# Designing a minibinder against a DUF2314 domain-containing protein

The target is a DUF2314 domain-containing protein from Rhodobacterales.

Target sequence: MPRFAIMLLSLSLAFAAPLSGHAQQGPGDESVVSIADDDPAMVDAIETARGHLGQVLTAAINEFGVAHPGLTLKVAFPVESAQMDREVIWLSDISLAQDGMAGRLANDPVAMPGLKFGDEVRFTQDMIYDWGLAGPDDRIFGHFTTRVLLDQIPKAQADEIRTMLSDDPLPEAWR

Starting binder: EEEEDEEERERRRRIRRLMQILAPFSRRLQELEENPDDDDDDEEKRMLKMLINDLMILVRPFEKR

Predicted starting complex, target first:
Amino acid sequence: MPRFAIMLLSLSLAFAAPLSGHAQQGPGDESVVSIADDDPAMVDAIETARGHLGQVLTAAINEFGVAHPGLTLKVAFPVESAQMDREVIWLSDISLAQDGMAGRLANDPVAMPGLKFGDEVRFTQDMIYDWGLAGPDDRIFGHFTTRVLLDQIPKAQADEIRTMLSDDPLPEAWR
Amino acid sequence: EEEEDEEERERRRRIRRLMQILAPFSRRLQELEENPDDDDDDEEKRMLKMLINDLMILVRPFEKR
């Protein structure tokens, strides 16, 4: 079973060179795939979530560049660590910024020195791996990568968590 | 009592159940971190940390707005 979904969240200090920077050279989807994960299911989930980003951001961000509170984004940040090139972390309180986007860390990072839960960070759309959008009946759309992780835990617990997610990860209007 | 109050109670019950589901994963992660040299379980630690973070964000969008 391909349960090596993520090599993320490893504990380590480090100061390594920033590792972002090849997105503008047009390496395409294959580069994104190799950055994210070796697990084909996780790769497919990231690509699917990214394929709908235009719809998500258009629906959730108002004319003033402020996102609905129910929008969350899973973002991959370049880090200086011997164990990982990127740290993947969720953000809330999303808004557009002059050179990209801004949001607040929704978890404590392990490889981003000086940052903690609640801190504002800047990022670009190409760094987004997944998203969540609050839907009707307190069910959440998106979470494509989360749905992959649920296949790696006991079914009874996974099924209970699935009650927090929409059965279809996409709103009906986008299908 | 109105239907909105019942909907709020159902939401709180769902959140409480999610926290109950998280508890054994959080305990397992704590156990692995307390014995870092005995177990070469870095892969399990990474999976648990990601899972816990994903679950916590499922609760957070409904906090206070």

All structures and binding changes here come from computation, not experiment.

## Along the binder's second helix

The first mutant is Glu43Ala, at a binder residue with no steady target contact. Introducing it leaves predicted affinity about unchanged. Alanine makes no steady contact either, and although the pose shifts, the starting design remains the current lead.

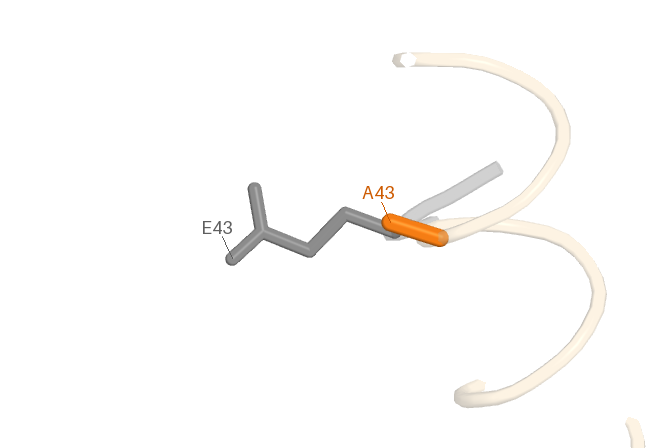
Glu43Ala, with no target residue near enough to draw; close-ups show old side chains in gray, new ones in orange and target residues in blue. Only one of the repeated predictions is pictured each time, with dashes for its possible hydrogen bonds; the description keeps to bonds found in a majority of the models.

Met47Phe replaces a methionine that only grazes the target's Gln152. Applied to this binder, it is predicted to benefit binding. The ring packs against target Leu149, Gln152 and Ile153, probably covering this largely nonpolar patch better than the flexible methionine does. This mutant becomes the current lead.

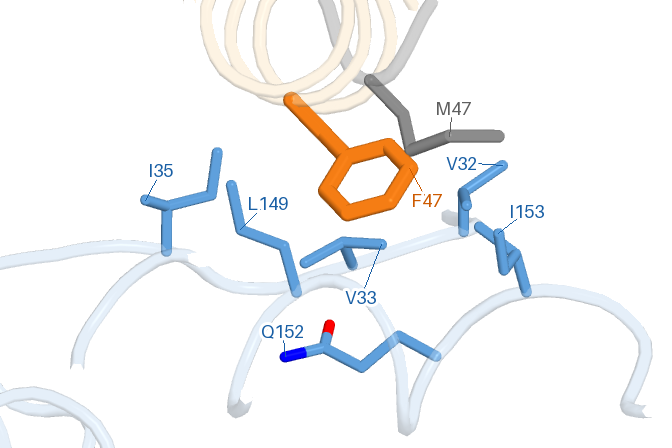
Met47Phe beside target Leu149, Gln152 and Ile153.

Asn53Tyr changes a residue that rests on target Asn107 and hydrogen-bonds to it through the backbone. Should the binder carry it, affinity is expected to fall. Tyrosine packs on target Ile89 and Asn107 and bonds to Asp108's backbone, so the contacts don't readily explain the drop. Asn53 stays.

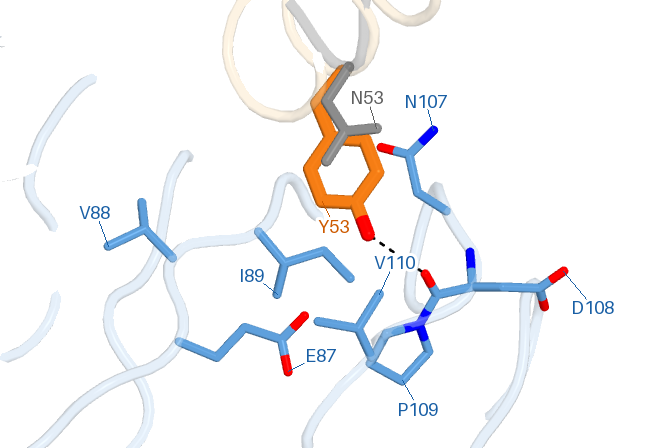
Asn53Tyr near target Ile89, Asn107 and Asp108.

Asp54Trp replaces an aspartate that forms a salt bridge with target Lys74, hydrogen-bonds to Trp90 and Thr146, and touches Leu149. Compared with the current lead, it produces looser predicted binding. Tryptophan packs on target Lys74, Val88 and Trp90 and bonds to Val88's backbone, but this apparently cannot replace the aspartate's polar network. Asp54 is kept.

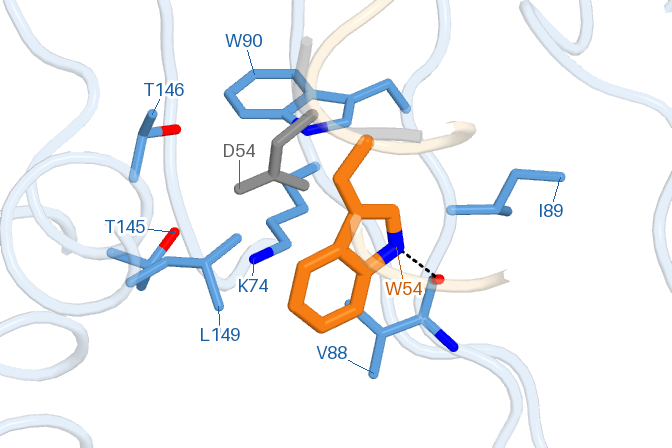
Asp54Trp among target Lys74, Val88, Trp90 and Thr146.

Ile57Val shortens a side chain lying against target Thr72 and Trp90. Per the model, binding moves neither up nor down. Valine keeps the same partners, suggesting that the extra carbon is dispensable. The current lead stands.

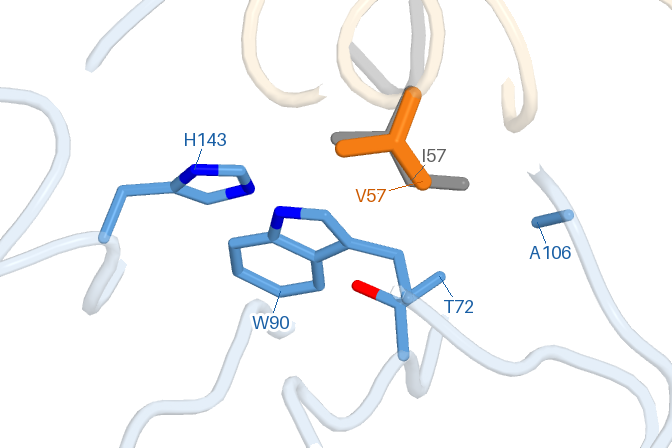
Ile57Val against target Thr72 and Trp90.

Arg46Lys alters a residue that just brushes target Ala36. In its presence, modelled binding appears unaffected. Lysine keeps the positive charge and only skims target Ala5, so neither residue seems to contribute much. Arg46 stays.

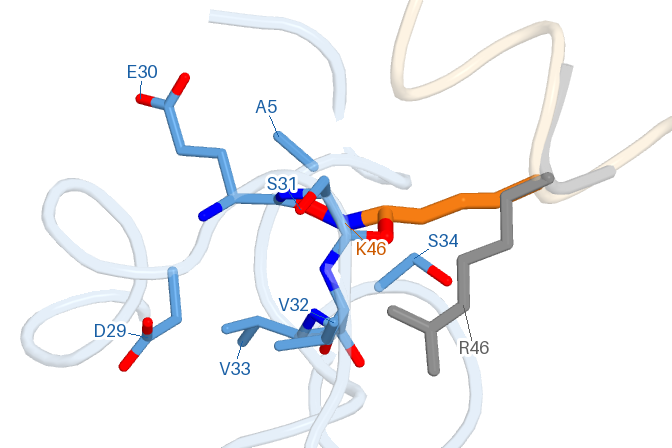
Arg46Lys near target Ala5 and the stretch from Asp29 to Ser34.

Asp54Gly removes the side chain that engages target Lys74, Trp90 and Thr146. Introducing it sharply decreases predicted affinity, and it is discarded. Glycine retains only a faint touch on target Trp90. The likely cost is the lost salt bridge, hydrogen bonds and packing, perhaps compounded by glycine's tendency to destabilize helices.

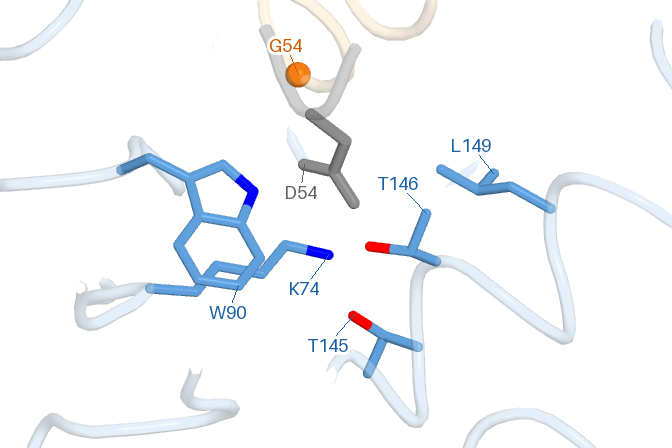
Asp54Gly facing target Lys74, Trp90 and Thr146.

Phe62Ile swaps out a ring that leans on target Asp138. It is predicted to be neutral for binding. Isoleucine has no steady target contact, which implies that the ring's contact is worth little. The current lead is unchanged.

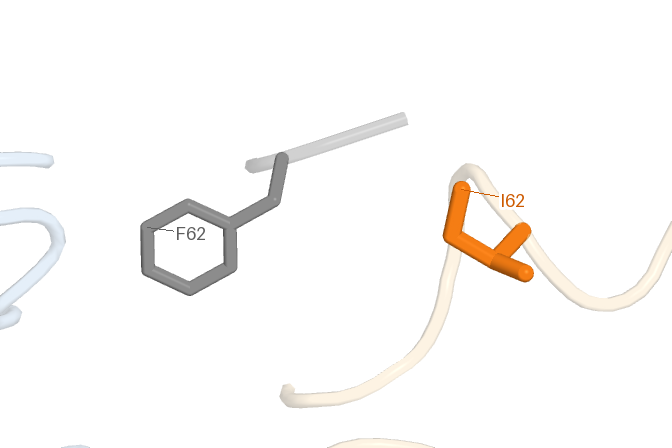
Phe62Ile, with no target residue close enough to show.

Phe47Glu puts a negative charge in place of the ring on target Leu149, Gln152 and Ile153. With it, affinity is expected to fall. Glutamate loses hold of the patch, plausibly because a carboxylate prefers water to nonpolar side chains. In the shifted pose, binder Asp54 also loses its hydrogen bond to target Thr146. Phe47 stays.

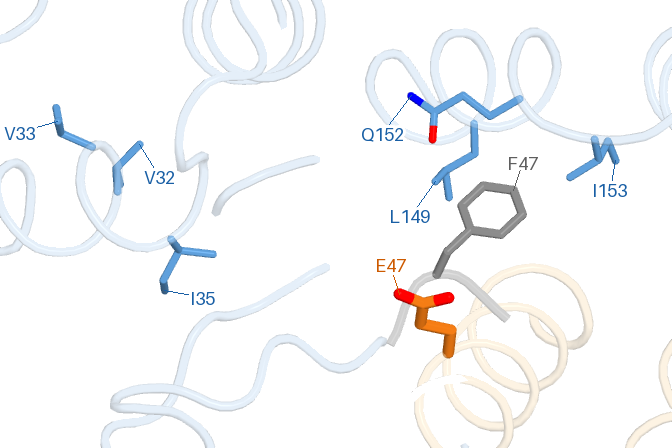
Phe47Glu beside target Leu149, Gln152 and Ile153.

## The connecting loop and the flanks of the interface

Asp38Glu lengthens a binder loop residue that has no lasting contact with the target. Compared with the current lead, it produces equivalent predicted binding. Glutamate carries the same charge and finds no partner either, so it is not adopted.

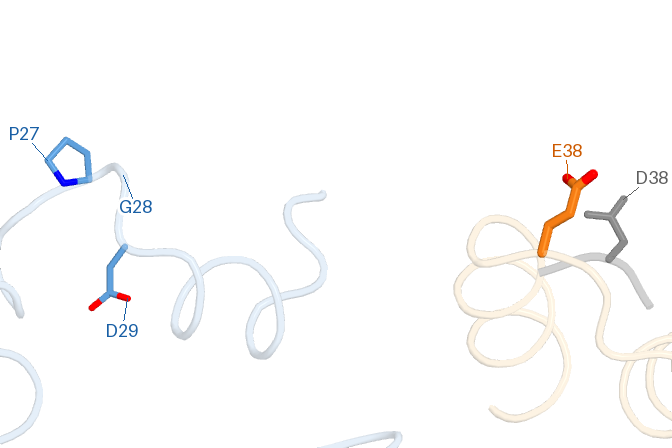
Asp38Glu near target Pro27, Gly28 and Asp29.

Arg14Gln, in the binder's first helix, replaces an arginine resting on target Asp138. Per the model, binding stays level. Glutamine settles against target Met164 instead, so a positive charge seems unnecessary here. The current lead keeps Arg14.

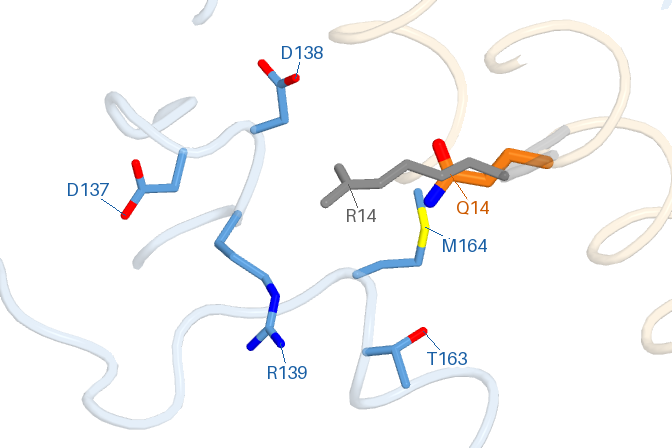
Arg14Gln near target Asp138 and Met164.

Phe62Asn puts a small polar residue in place of the ring touching target Asp138. In its presence, predicted binding appears unaffected, and it is not carried forward. Asparagine makes no steady contact, while binder Arg11 gains a salt bridge to target Asp138. That might compensate, but the isoleucine result suggests there is little to make up for.

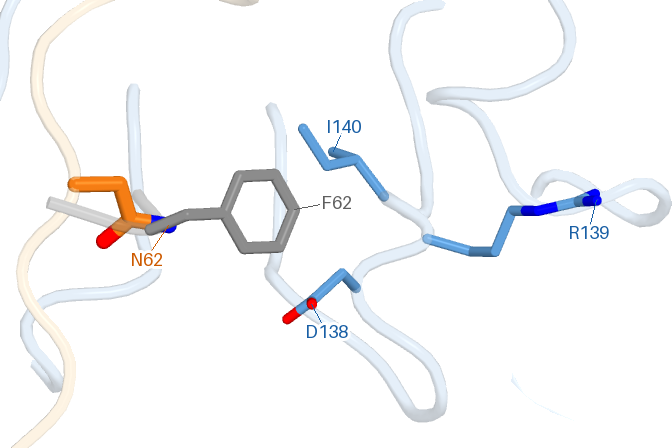
Phe62Asn near target Asp138, Arg139 and Ile140.

Asp38Ala removes the charge from the loop residue that has no steady partner. Introducing it leaves computed affinity about where it was. Alanine also stays clear of the target, so this position probably lies outside the working interface. Asp38 remains.

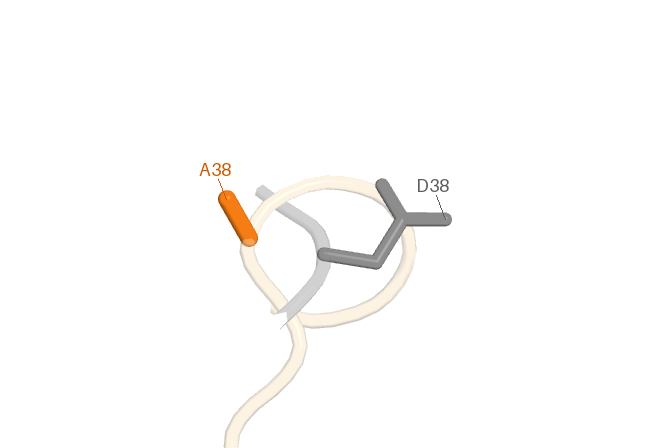
Asp38Ala, with no target residue within drawing range.

## The target-facing side of the second helix

Phe47Trp enlarges the ring that sits on target Leu149, Gln152 and Ile153. It is predicted to be neutral for binding. Tryptophan keeps the packing on target Gln152 and Ile153 and adds a hydrogen bond to Gln152, but gives up Leu149, perhaps an even trade. Phe47 is retained.

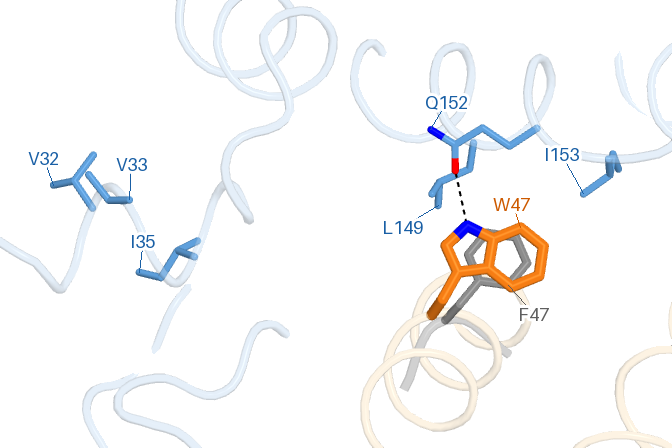
Phe47Trp beside target Leu149, Gln152 and Ile153.

Pro61His replaces a proline that scarcely reaches target Thr72 and Ile140. Should the binder carry it, affinity is expected to rise. Histidine packs on target Ala134 and Ile140, and as the pose shifts, binder Arg11 forms a salt bridge with target Asp138. The added packing is a likely cause. Removing proline, which cannot donate a backbone hydrogen bond, may also help the helix. This mutant, which still carries Phe47, becomes the current lead.

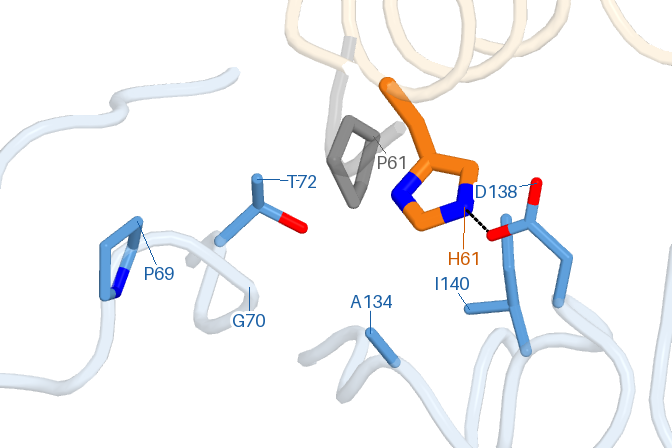
Pro61His near target Thr72, Ala134 and Ile140.

Asp54Leu puts a nonpolar residue of similar shape in place of the aspartate bonded to target Lys74, Trp90 and Thr146. Compared with the current lead, it produces looser predicted binding and is dropped. Leucine only packs on target Thr146. Together with the tryptophan and glycine results, this suggests that filling the space is not enough without the carboxylate's charge and hydrogen bonds.

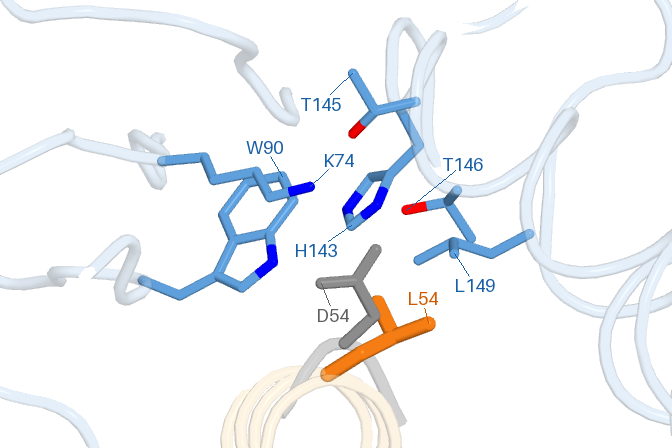
Asp54Leu among target Lys74, Trp90 and Thr146.

Asn53Tyr comes up again, now alongside His61, in a binder where the asparagine hydrogen-bonds to target Asn107. Per the model, binding moves neither up nor down. Tyrosine makes the same contacts as before, plus a hydrogen bond to target Glu87. That bond may explain the different outcome, though the binder it is compared with has changed too. Asn53 stays.

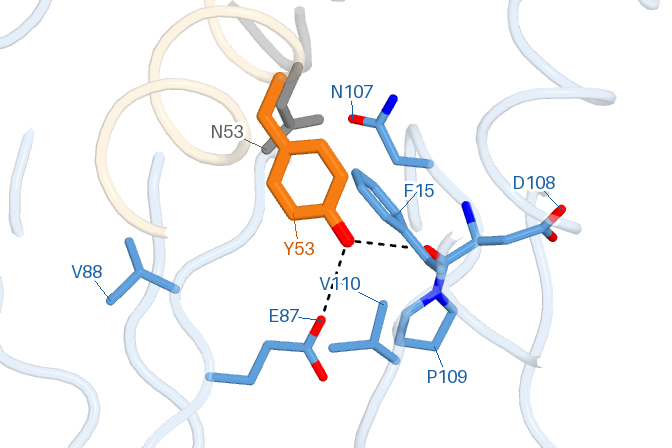
Asn53Tyr near target Glu87, Asn107 and Asp108.

## The binder's first helix

Arg17Gln changes the arginine that forms a salt bridge with target Glu160. In its presence, modelled binding appears unaffected. Glutamine loses the bridge and packs on target Met164, so this charge pair seems replaceable. The current lead is kept.

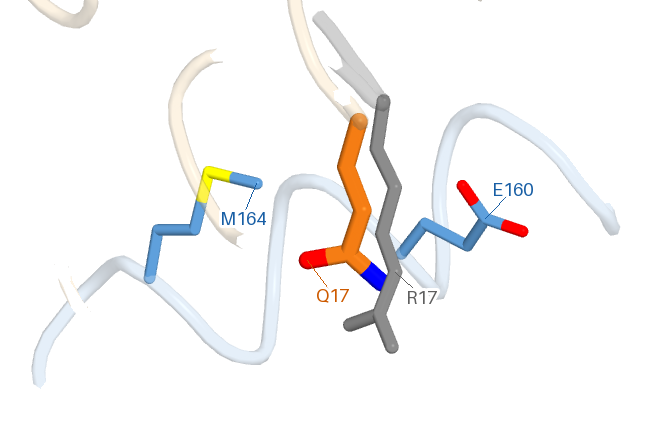
Arg17Gln beside target Glu160 and Met164.

## What this target wants from a binder

The best design overall carries Met47Phe and Pro61His. It is predicted to bind far better than the starting design, and its interface is modelled with confidence.

Final binder: EEEEDEEERERRRRIRRLMQILAPFSRRLQELEENPDDDDDDEEKRFLKMLINDLMILVRHFEKR

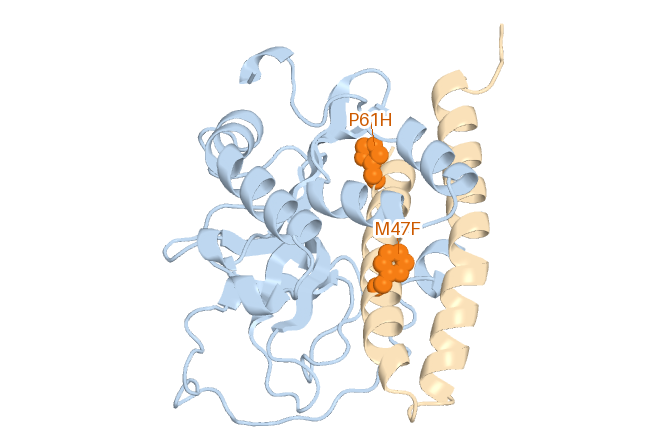
The final complex, with the target in pale blue, the binder in pale orange and the side chains that differ from the start as orange spheres.

The predictions favor three features on the binder's second helix. Position 54 wants aspartate, paired with target Lys74 and hydrogen-bonded to Trp90 and Thr146. Position 47 wants an aromatic ring on the target's patch of Leu149, Gln152 and Ile153, with phenylalanine and tryptophan doing about equally well. Position 61 does better with histidine than proline, reaching target Ala134 and Ile140.

Nonpolar contacts surround these positions. Binder Ile57, for which valine also serves, lies on target Thr72 and Trp90. Binder Leu18, Ile21, Phe25, Met50, Leu51, Leu55 and Leu58 collectively cover target Leu149, Ile153, Ile161, Met164 and Leu165, although no mutant tests their importance.

Binder positions 14, 17, 38, 43, 46 and 62 tolerate the substitutions tried, without predicted gain. The predictions argue against glycine or a hydrophobic replacement at 54 and against glutamate at 47. They also give no reason to choose tyrosine at 53, where extra contacts bring no improvement.